Client: The target is a DUF4351 domain-containing protein from a Polyangiaceae bacterium: MNTQEIMDRFQREAELRGERRGELRGELRGELRGRRNTILHLLRRKFGELPPNIAARIQAANADMLEKLEDKLLFASSLDEVFAP

The starting antibody Fv, numbered sequentially along each chain, is: VH: EVQLQESGPSLVKPSQTLSLTCSVTGDSVSEYDWSWIRKFPGNKLEYMGYINIDGSTYYHPSLKSRISITRDTSKNQYYLQLNSVTTEDTATYYCASFGLDVWGAGTTVTVSS VL: DIVLTQSPATLSVTPGDSVSLSCRASQSVGSSLHWYQQKSHESPRLLIKYATFLLSGIPSRFSGSGSGTDFTLSINSVETEDFGMYFCQQAKSNPQTFGGGTKLEIK

Folding the sequences together gives this model.
Amino acid sequence: MNTQEIMDRFQREAELRGERRGELRGELRGELRGRRNTILHLLRRKFGELPPNIAARIQAANADMLEKLEDKLLFASSLDEVFAP
Amino acid sequence: EVQLQESGPSLVKPSQTLSLTCSVTGDSVSEYDWSWIRKFPGNKLEYMGYINIDGSTYYHPSLKSRISITRDTSKNQYYLQLNSVTTEDTATYYCASFGLDVWGAGTTVTVSS
Amino acid sequence: DIVLTQSPATLSVTPGDSVSLSCRASQSVGSSLHWYQQKSHESPRLLIKYATFLLSGIPSRFSGSGSGTDFTLSINSVETEDFGMYFCQQAKSNPQTFGGGTKLEIK
């Protein structure tokens, strides 16, 4: 299974849990909530317990930031890499 | 709760291959990134390498020519293979999660003729 | 490789004393510096992540400070179960590296 397939699997699961419950404007908020939860889940599996300030940054991330995090998180060797520009 | 336990030989002869197993319980080996660390006599710790969730690996440059880290999802295990060992490879070997928050108990391997 | 230098090599103290252990990096690791305790015949135990984040279940007498190249682990009022080895570790860049350790022992 390659990086893209792994990311697709976890994103589909998040979409089923969060974004399907978002109707009208709630669909857009549900999509962001689902992506944030997926990224937090994956980061905790890789790096273990996260500092509260890092978790808060993810929970506040907009779509542009989430896209950058999704591109890096599975294969970054450190949290610094995950958050690098 | 994820738990790790190393197993393998305690004595290996020089020039042979050291093979260690890490048994994973409490979750699937395929859902985490995994590391091998060793502690030499004298309390020096060395990060040996890791295997990513997609099966790709990173190895310490000094070990790159003789190390292999693999996994077997059906047995829920991952492995260390270190070829062409010398007495300088005598150490306690640990398996651990990538974030180094979960460690096995360690297994001591002596390389001696 | 990023070299981590821990000092002192040994600290001899009486229970109830407060101590500080130093870790210095040969180049900046930002906040990607972690602290471990290892007692005799045990595996390492993670205490503090990212220089200052005390993990759940670790006593509040442990704290960490620093960023960049200079880091400190502090133990306020050492207890008898705290004696053992302490290691710092950087995860800023591969290869990840550990310090040489500080032995905390009873005076």

Consultant: All structures and binding effects here are computed estimates, with no experimental test behind them.

Client: What does VH N52R do?

Consultant: It is predicted to bind much more tightly. In CDR-H2, Asn52 touches target Phe75, whereas Arg52 lies against both Leu74 and Phe75, and VH Asp54 shifts from Phe75 to Leu74. Arginine's long side chain probably covers this hydrophobic patch better, despite the like charge of target Lys46 nearby. The edit enters the working design.

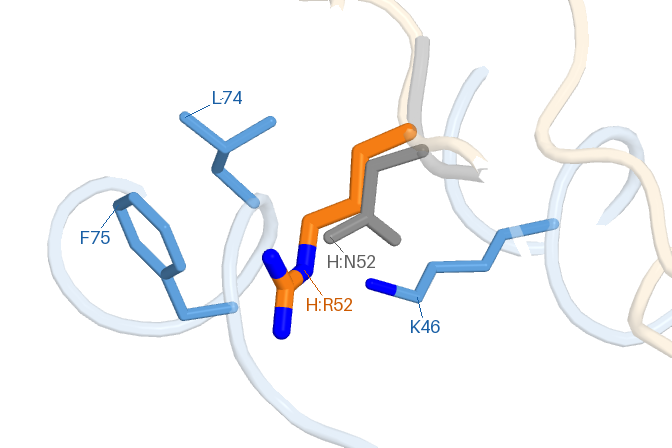
VH N52R, with the old side chain gray, the new one orange, and target Lys46, Leu74 and Phe75 blue. Only one of the repeated predictions is pictured each time, with dashes for its possible hydrogen bonds; the text counts only contacts that most of the models share.

Client: And VH F98V with VL L55V?

Consultant: That pair is expected to reduce affinity sharply. Phe98 in CDR-H3 rests against target Lys46, Phe47 and Ser77, but valine reaches only Lys46. Either residue at VL 55 just grazes target Glu49. Lost aromatic bulk is the likelier cause, and a new backbone hydrogen bond from VL Ala91 to target Ser78 does not compensate.

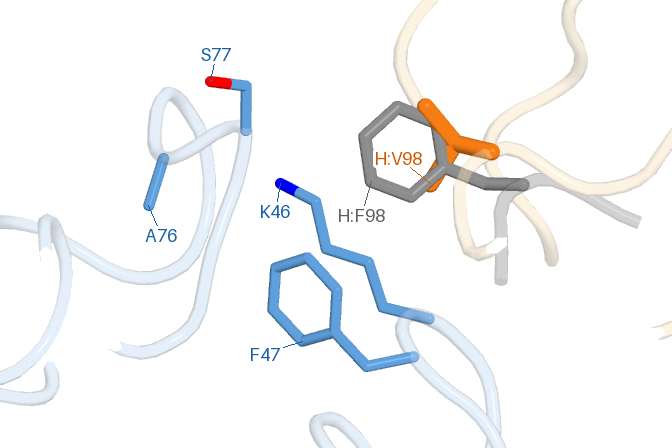
VH F98V near target Lys46, Phe47 and Ser77.

Client: How about VH R52V/VL Y50E?

Consultant: It is expected to be a weaker binder. The pose changes, with Val52 meeting target Arg44 instead of Leu74 and Phe75. In CDR-L2, Tyr50 leans on target Pro51 and Leu79, while glutamate finds no lasting partner. Both hydrophobic contacts go, so either edit could be responsible.

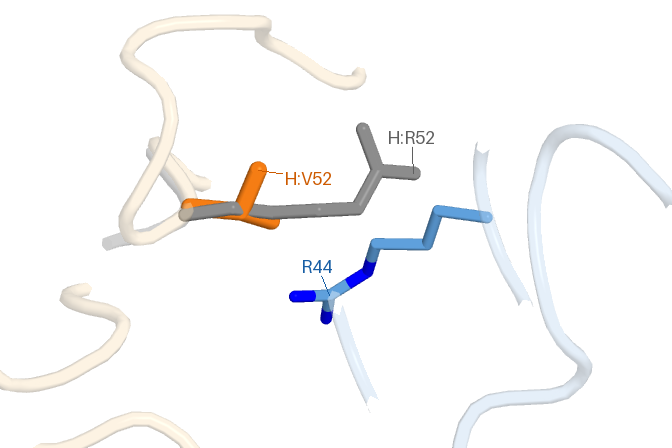
VH R52V and target Arg44, with the old binder laid onto the new pose.

Client: What happens with VH R52S/VL A91R?

Consultant: This is predicted to be very damaging, and no reliable binding arrangement emerges. Serine may be too short for target Leu74 and Phe75. Arginine could also crowd the target's Ser77–Ser78 loop, which Ala91 in CDR-L3 only brushes.

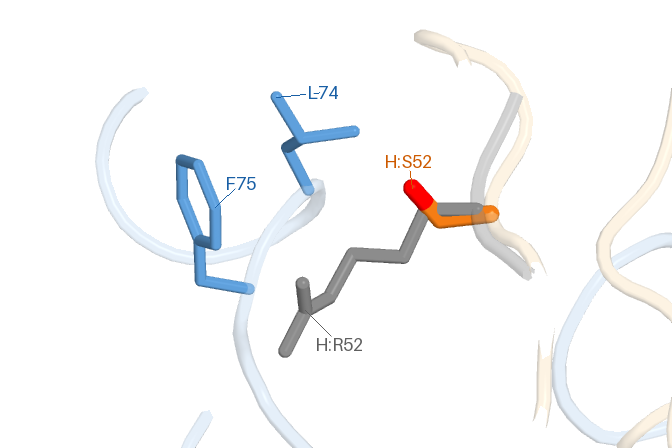
VH R52S near target Leu74 and Phe75, with the variant laid onto the earlier pose.

Client: What of VL V29S/K49R?

Consultant: The variant is predicted to bind more weakly. Framework Lys49 hydrogen-bonds to the backbone of target Phe47 and Glu49, but arginine keeps only the Phe47 bond, perhaps because its broader tip fits less well. Position 29 hardly meets target Asp80 either way, though its edit may contribute.

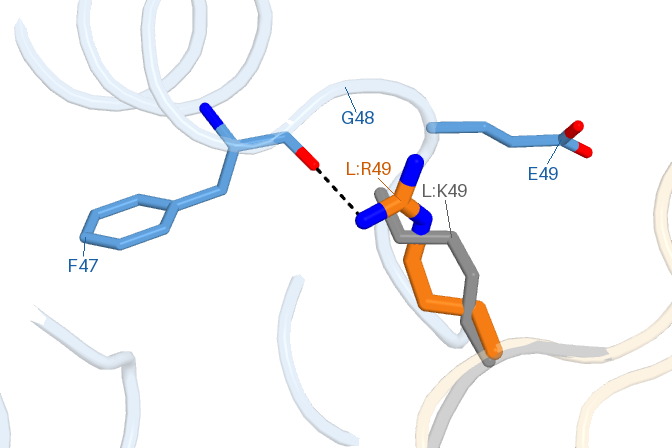
VL K49R near target Phe47, Gly48 and Glu49.

Client: And VL G30L?

Consultant: It is predicted to be tolerated, with no clear gain. Gly30 in CDR-L1 has no consistent contact. Leucine settles against target Asp80, but VL Lys92 loses its salt bridge to that residue, and the effects may cancel.

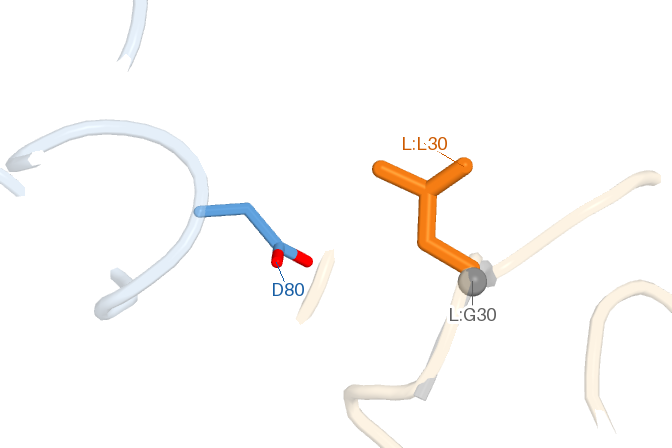
VL G30L beside target Asp80.

Client: How does VH G99W/VL N94S fare?

Consultant: It is expected to be a far weaker binder, and the complex cannot be modelled with confidence. Gly99 makes a backbone-to-backbone hydrogen bond with target Lys46, a close approach that probably leaves no room for tryptophan. Asn94 only skims target Ser77, making it the lesser suspect.

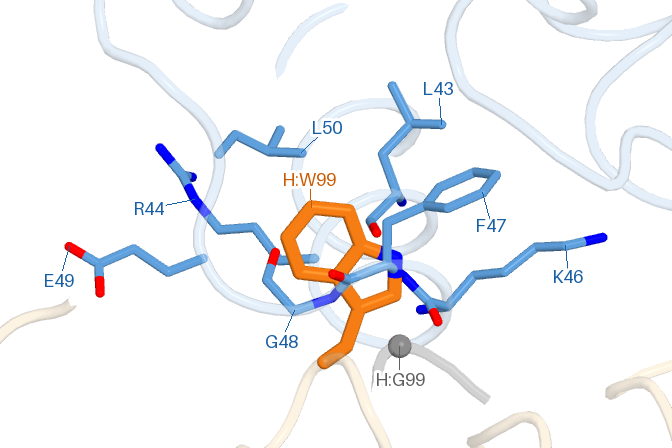
VH G99W near target Lys46, Phe47 and Gly48, with the variant laid onto the earlier pose.

Client: What about VL F53T/K92L?

Consultant: These edits are expected to reduce affinity greatly. Phe53 in CDR-L2 covers target Glu49, Leu50, Pro51 and Pro52, and Lys92 pairs with Asp80. The variant docks differently, with Thr53 lacking a regular partner and Leu92 against target Gln4. Either loss might unsettle the original pose.

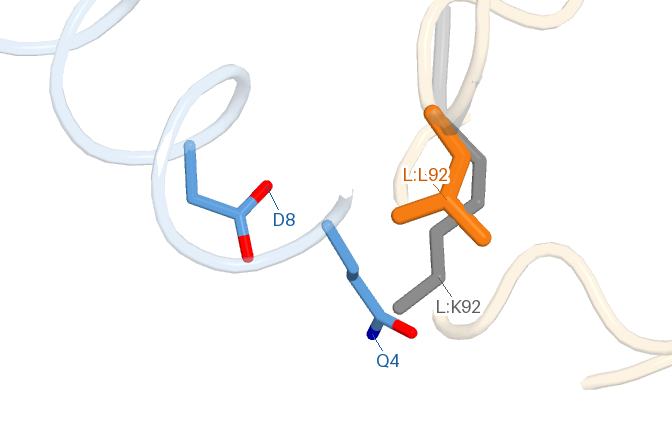
VL K92L near target Gln4 and Asp8, with the old binder laid onto the new pose.

Client: And VH L100G/VL A91S?

Consultant: This pair is expected to enhance affinity. Where Ala91 brushes the target, Ser91 forms a backbone hydrogen bond with Ser77. Position 100 makes no sustained contact either way, but neighboring VH Asp101 now touches target Gly48 and bonds to the Glu49 backbone, despite their like charges. Glycine may let CDR-H3 adjust, though neither edit is isolated. VL Tyr50 loses target Pro51, and VL Lys92 its salt bridge. Both edits join the working design.

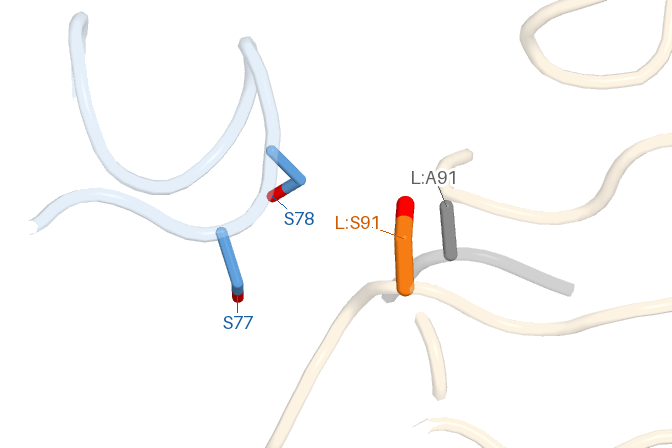
VL A91S beside target Ser77 and Ser78.

Client: What does VH Y32K/VL S91K do?

Consultant: It is predicted to bind more weakly. Lys91 loses the hydrogen bond to target Ser77, and VH Asp101 loses its Gly48 contact and Glu49 bond. In CDR-H1, Lys32 still meets target Arg45, but a positive charge plausibly suits that partner less than tyrosine's ring.

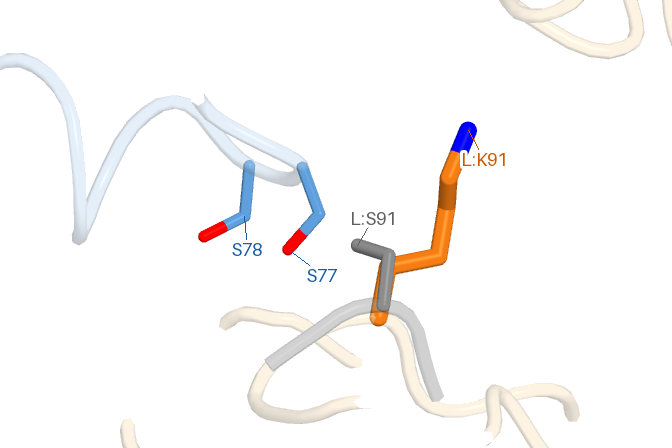
VL S91K beside target Ser77 and Ser78.

Client: How about VL Y50V/F53Y?

Consultant: It is predicted to bind about as tightly, so the working design stands. Valine gives up Tyr50's packing and backbone-directed hydrogen bond at target Leu79. Tyr53 keeps the ring against target Glu49 through Pro52 and adds a hydrogen bond to Glu49, possibly offsetting that loss.

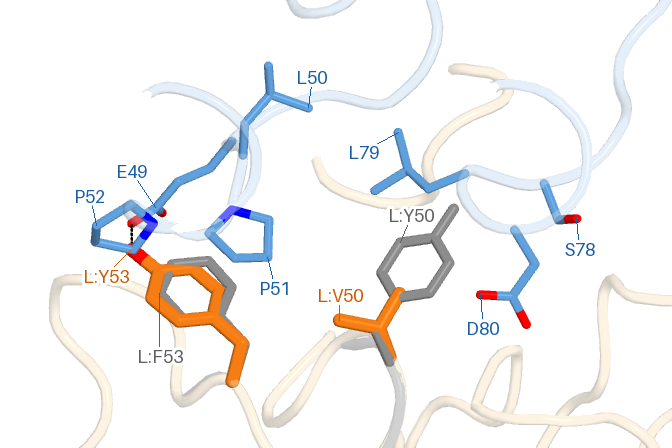
VL Y50V/F53Y near target Glu49 through Pro52 and Leu79.

Client: And VH Y32N/VL S93V?

Consultant: Together they are predicted to be damaging. Asn32 still touches target Arg45, while VH Glu31 trades packing there for a backbone hydrogen bond. Position 93 stays at the fringe of target Ser77. The contacts explain little, though Arg45 may prefer an aromatic neighbor.

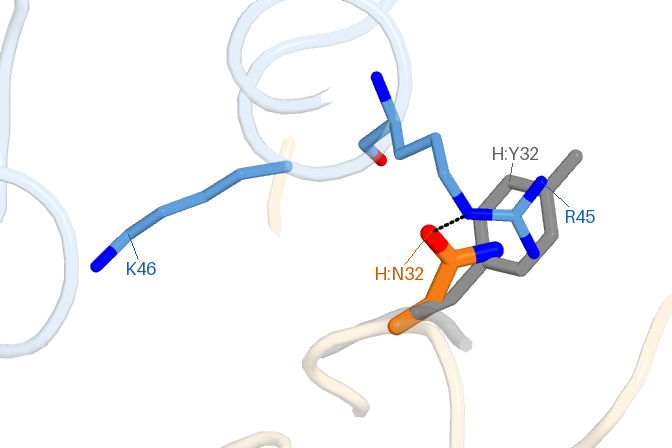
VH Y32N near target Arg45 and Lys46.

Client: What happens with VH E31D/VL F53T?

Consultant: A weaker binder is expected. Asp31 preserves glutamate's packing and salt bridge with target Arg45. Thr53, however, reaches only Pro51 of the target stretch that phenylalanine covers, which probably matters more, even with VL Tyr50 regaining Pro51.

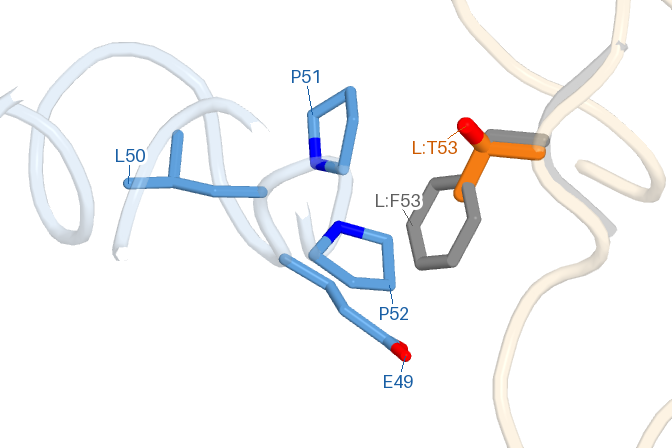
VL F53T near target Glu49 through Pro52.

Client: What of VL F53L/S56L?

Consultant: That is predicted to bind far more weakly. Leu53 misses target Pro52, and Leu56 loses serine's side-chain and backbone hydrogen bonds to Glu49. VL Ser31, Ser32 and Tyr50 also lose bonds along target Ser78 through Asp80, although the VL Lys92 salt bridge returns. Hydrophobic bulk seems a poor substitute for this polar network.

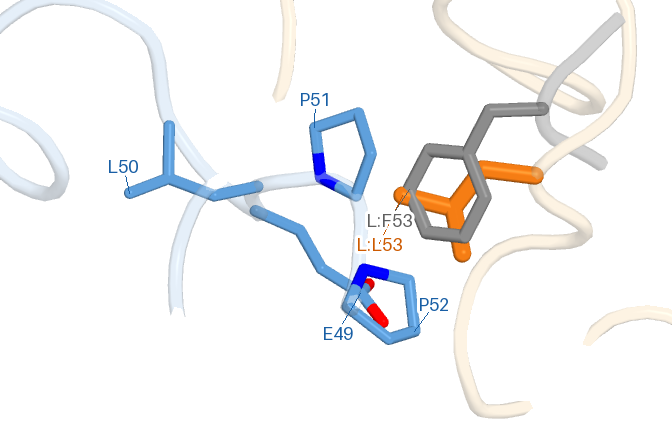
VL F53L near target Glu49 through Pro52.

Client: And VH E31D/VL S93T?

Consultant: It is predicted to be tolerated, without improving on the working design. Asp31 again keeps the salt bridge to target Arg45, and Thr93 loses only a glancing contact with Ser77. This suggests that F53T accounts for the drop when paired with E31D.

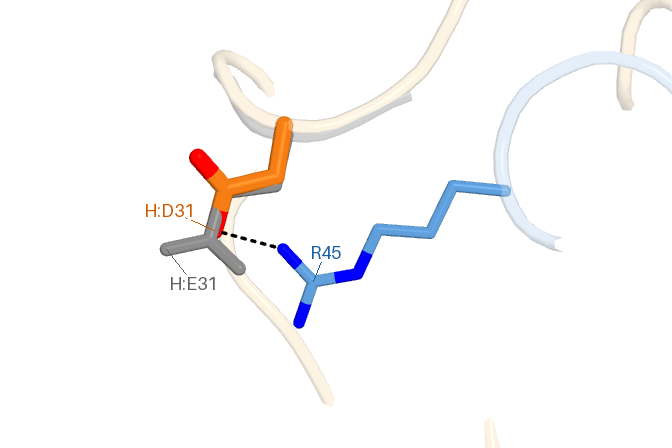
VH E31D beside target Arg45.

Client: How does VL K92H fare?

Consultant: Affinity is expected to stay much the same, and Lys92 remains. In the working design this residue bonds to target Ser77 through its backbone, which histidine does too.

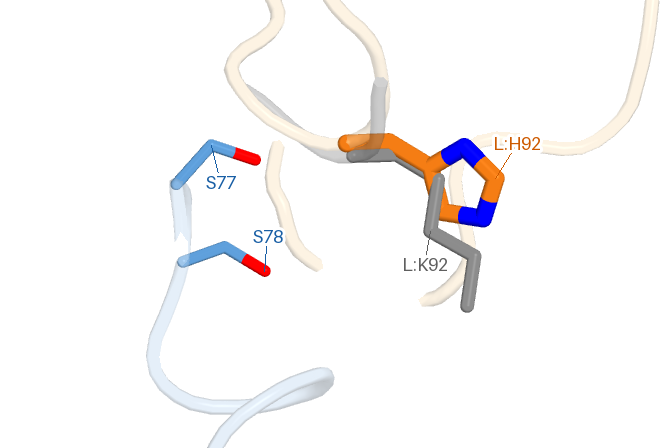
VL K92H beside target Ser77 and Ser78.

Client: And VH R52F/VL K92H?

Consultant: It is predicted to be severely damaging, with no dependable pose. Since K92H alone changes little, R52F is the likely cause. Hydrophobicity alone apparently does not satisfy target Leu74 and Phe75, and arginine's reach and flexibility may be what fits.

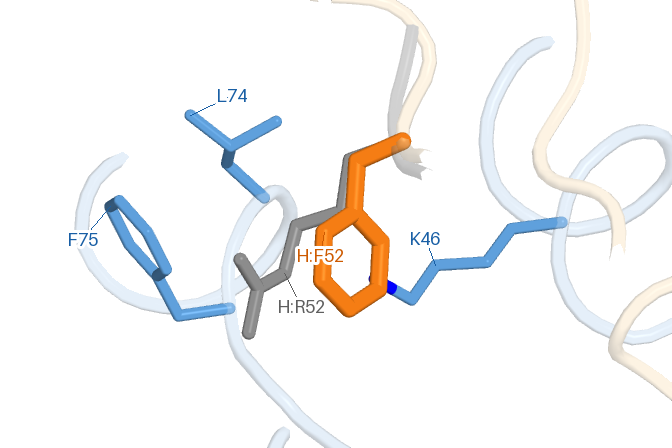
VH R52F near target Lys46, Leu74 and Phe75, with the variant laid onto the earlier pose.

Client: Which design is best overall?

Consultant: The one carrying VH N52R/L100G and VL A91S, which has a confidently modelled interface and is predicted to bind much more tightly than the start: VH: EVQLQESGPSLVKPSQTLSLTCSVTGDSVSEYDWSWIRKFPGNKLEYMGYIRIDGSTYYHPSLKSRISITRDTSKNQYYLQLNSVTTEDTATYYCASFGGDVWGAGTTVTVSS VL: DIVLTQSPATLSVTPGDSVSLSCRASQSVGSSLHWYQQKSHESPRLLIKYATFLLSGIPSRFSGSGSGTDFTLSINSVETEDFGMYFCQQSKSNPQTFGGGTKLEIK

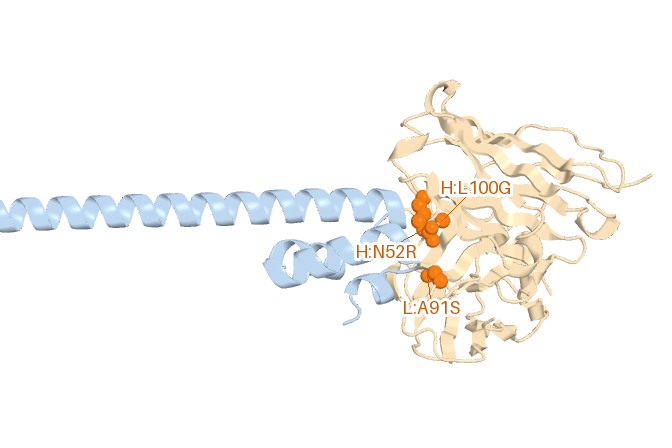
The final complex, with the target pale blue, the binder pale orange and the changed side chains as orange spheres.

Client: What does this target want from a binder?

Consultant: The predictions favor acidic residues at VH 27, 31 and 33 facing target Arg45 and Lys46, with Tyr32 alongside. They favor arginine at VH 52 over target Leu74 and Phe75, phenylalanine at VH 98 against Lys46 and Phe47, and an aromatic ring at VL 53 across Glu49 through Pro52.

The target's loops call for hydrogen-bonding partners: VL Lys49, VL Ser56 and VH Asp101 around Glu49, and VL Ser31, Ser32 and Ser91 along Ser77 through Asp80. Glycine suits VH 99 and 100, while VL 30 and 92 allow some variation.

Although much of the evidence comes from paired edits, the predictions argue against replacing VH Arg52, shrinking the rings at VH 32, VH 98 or VL 53, making VL 56 hydrophobic, or putting large side chains at VH 99 or VL 91.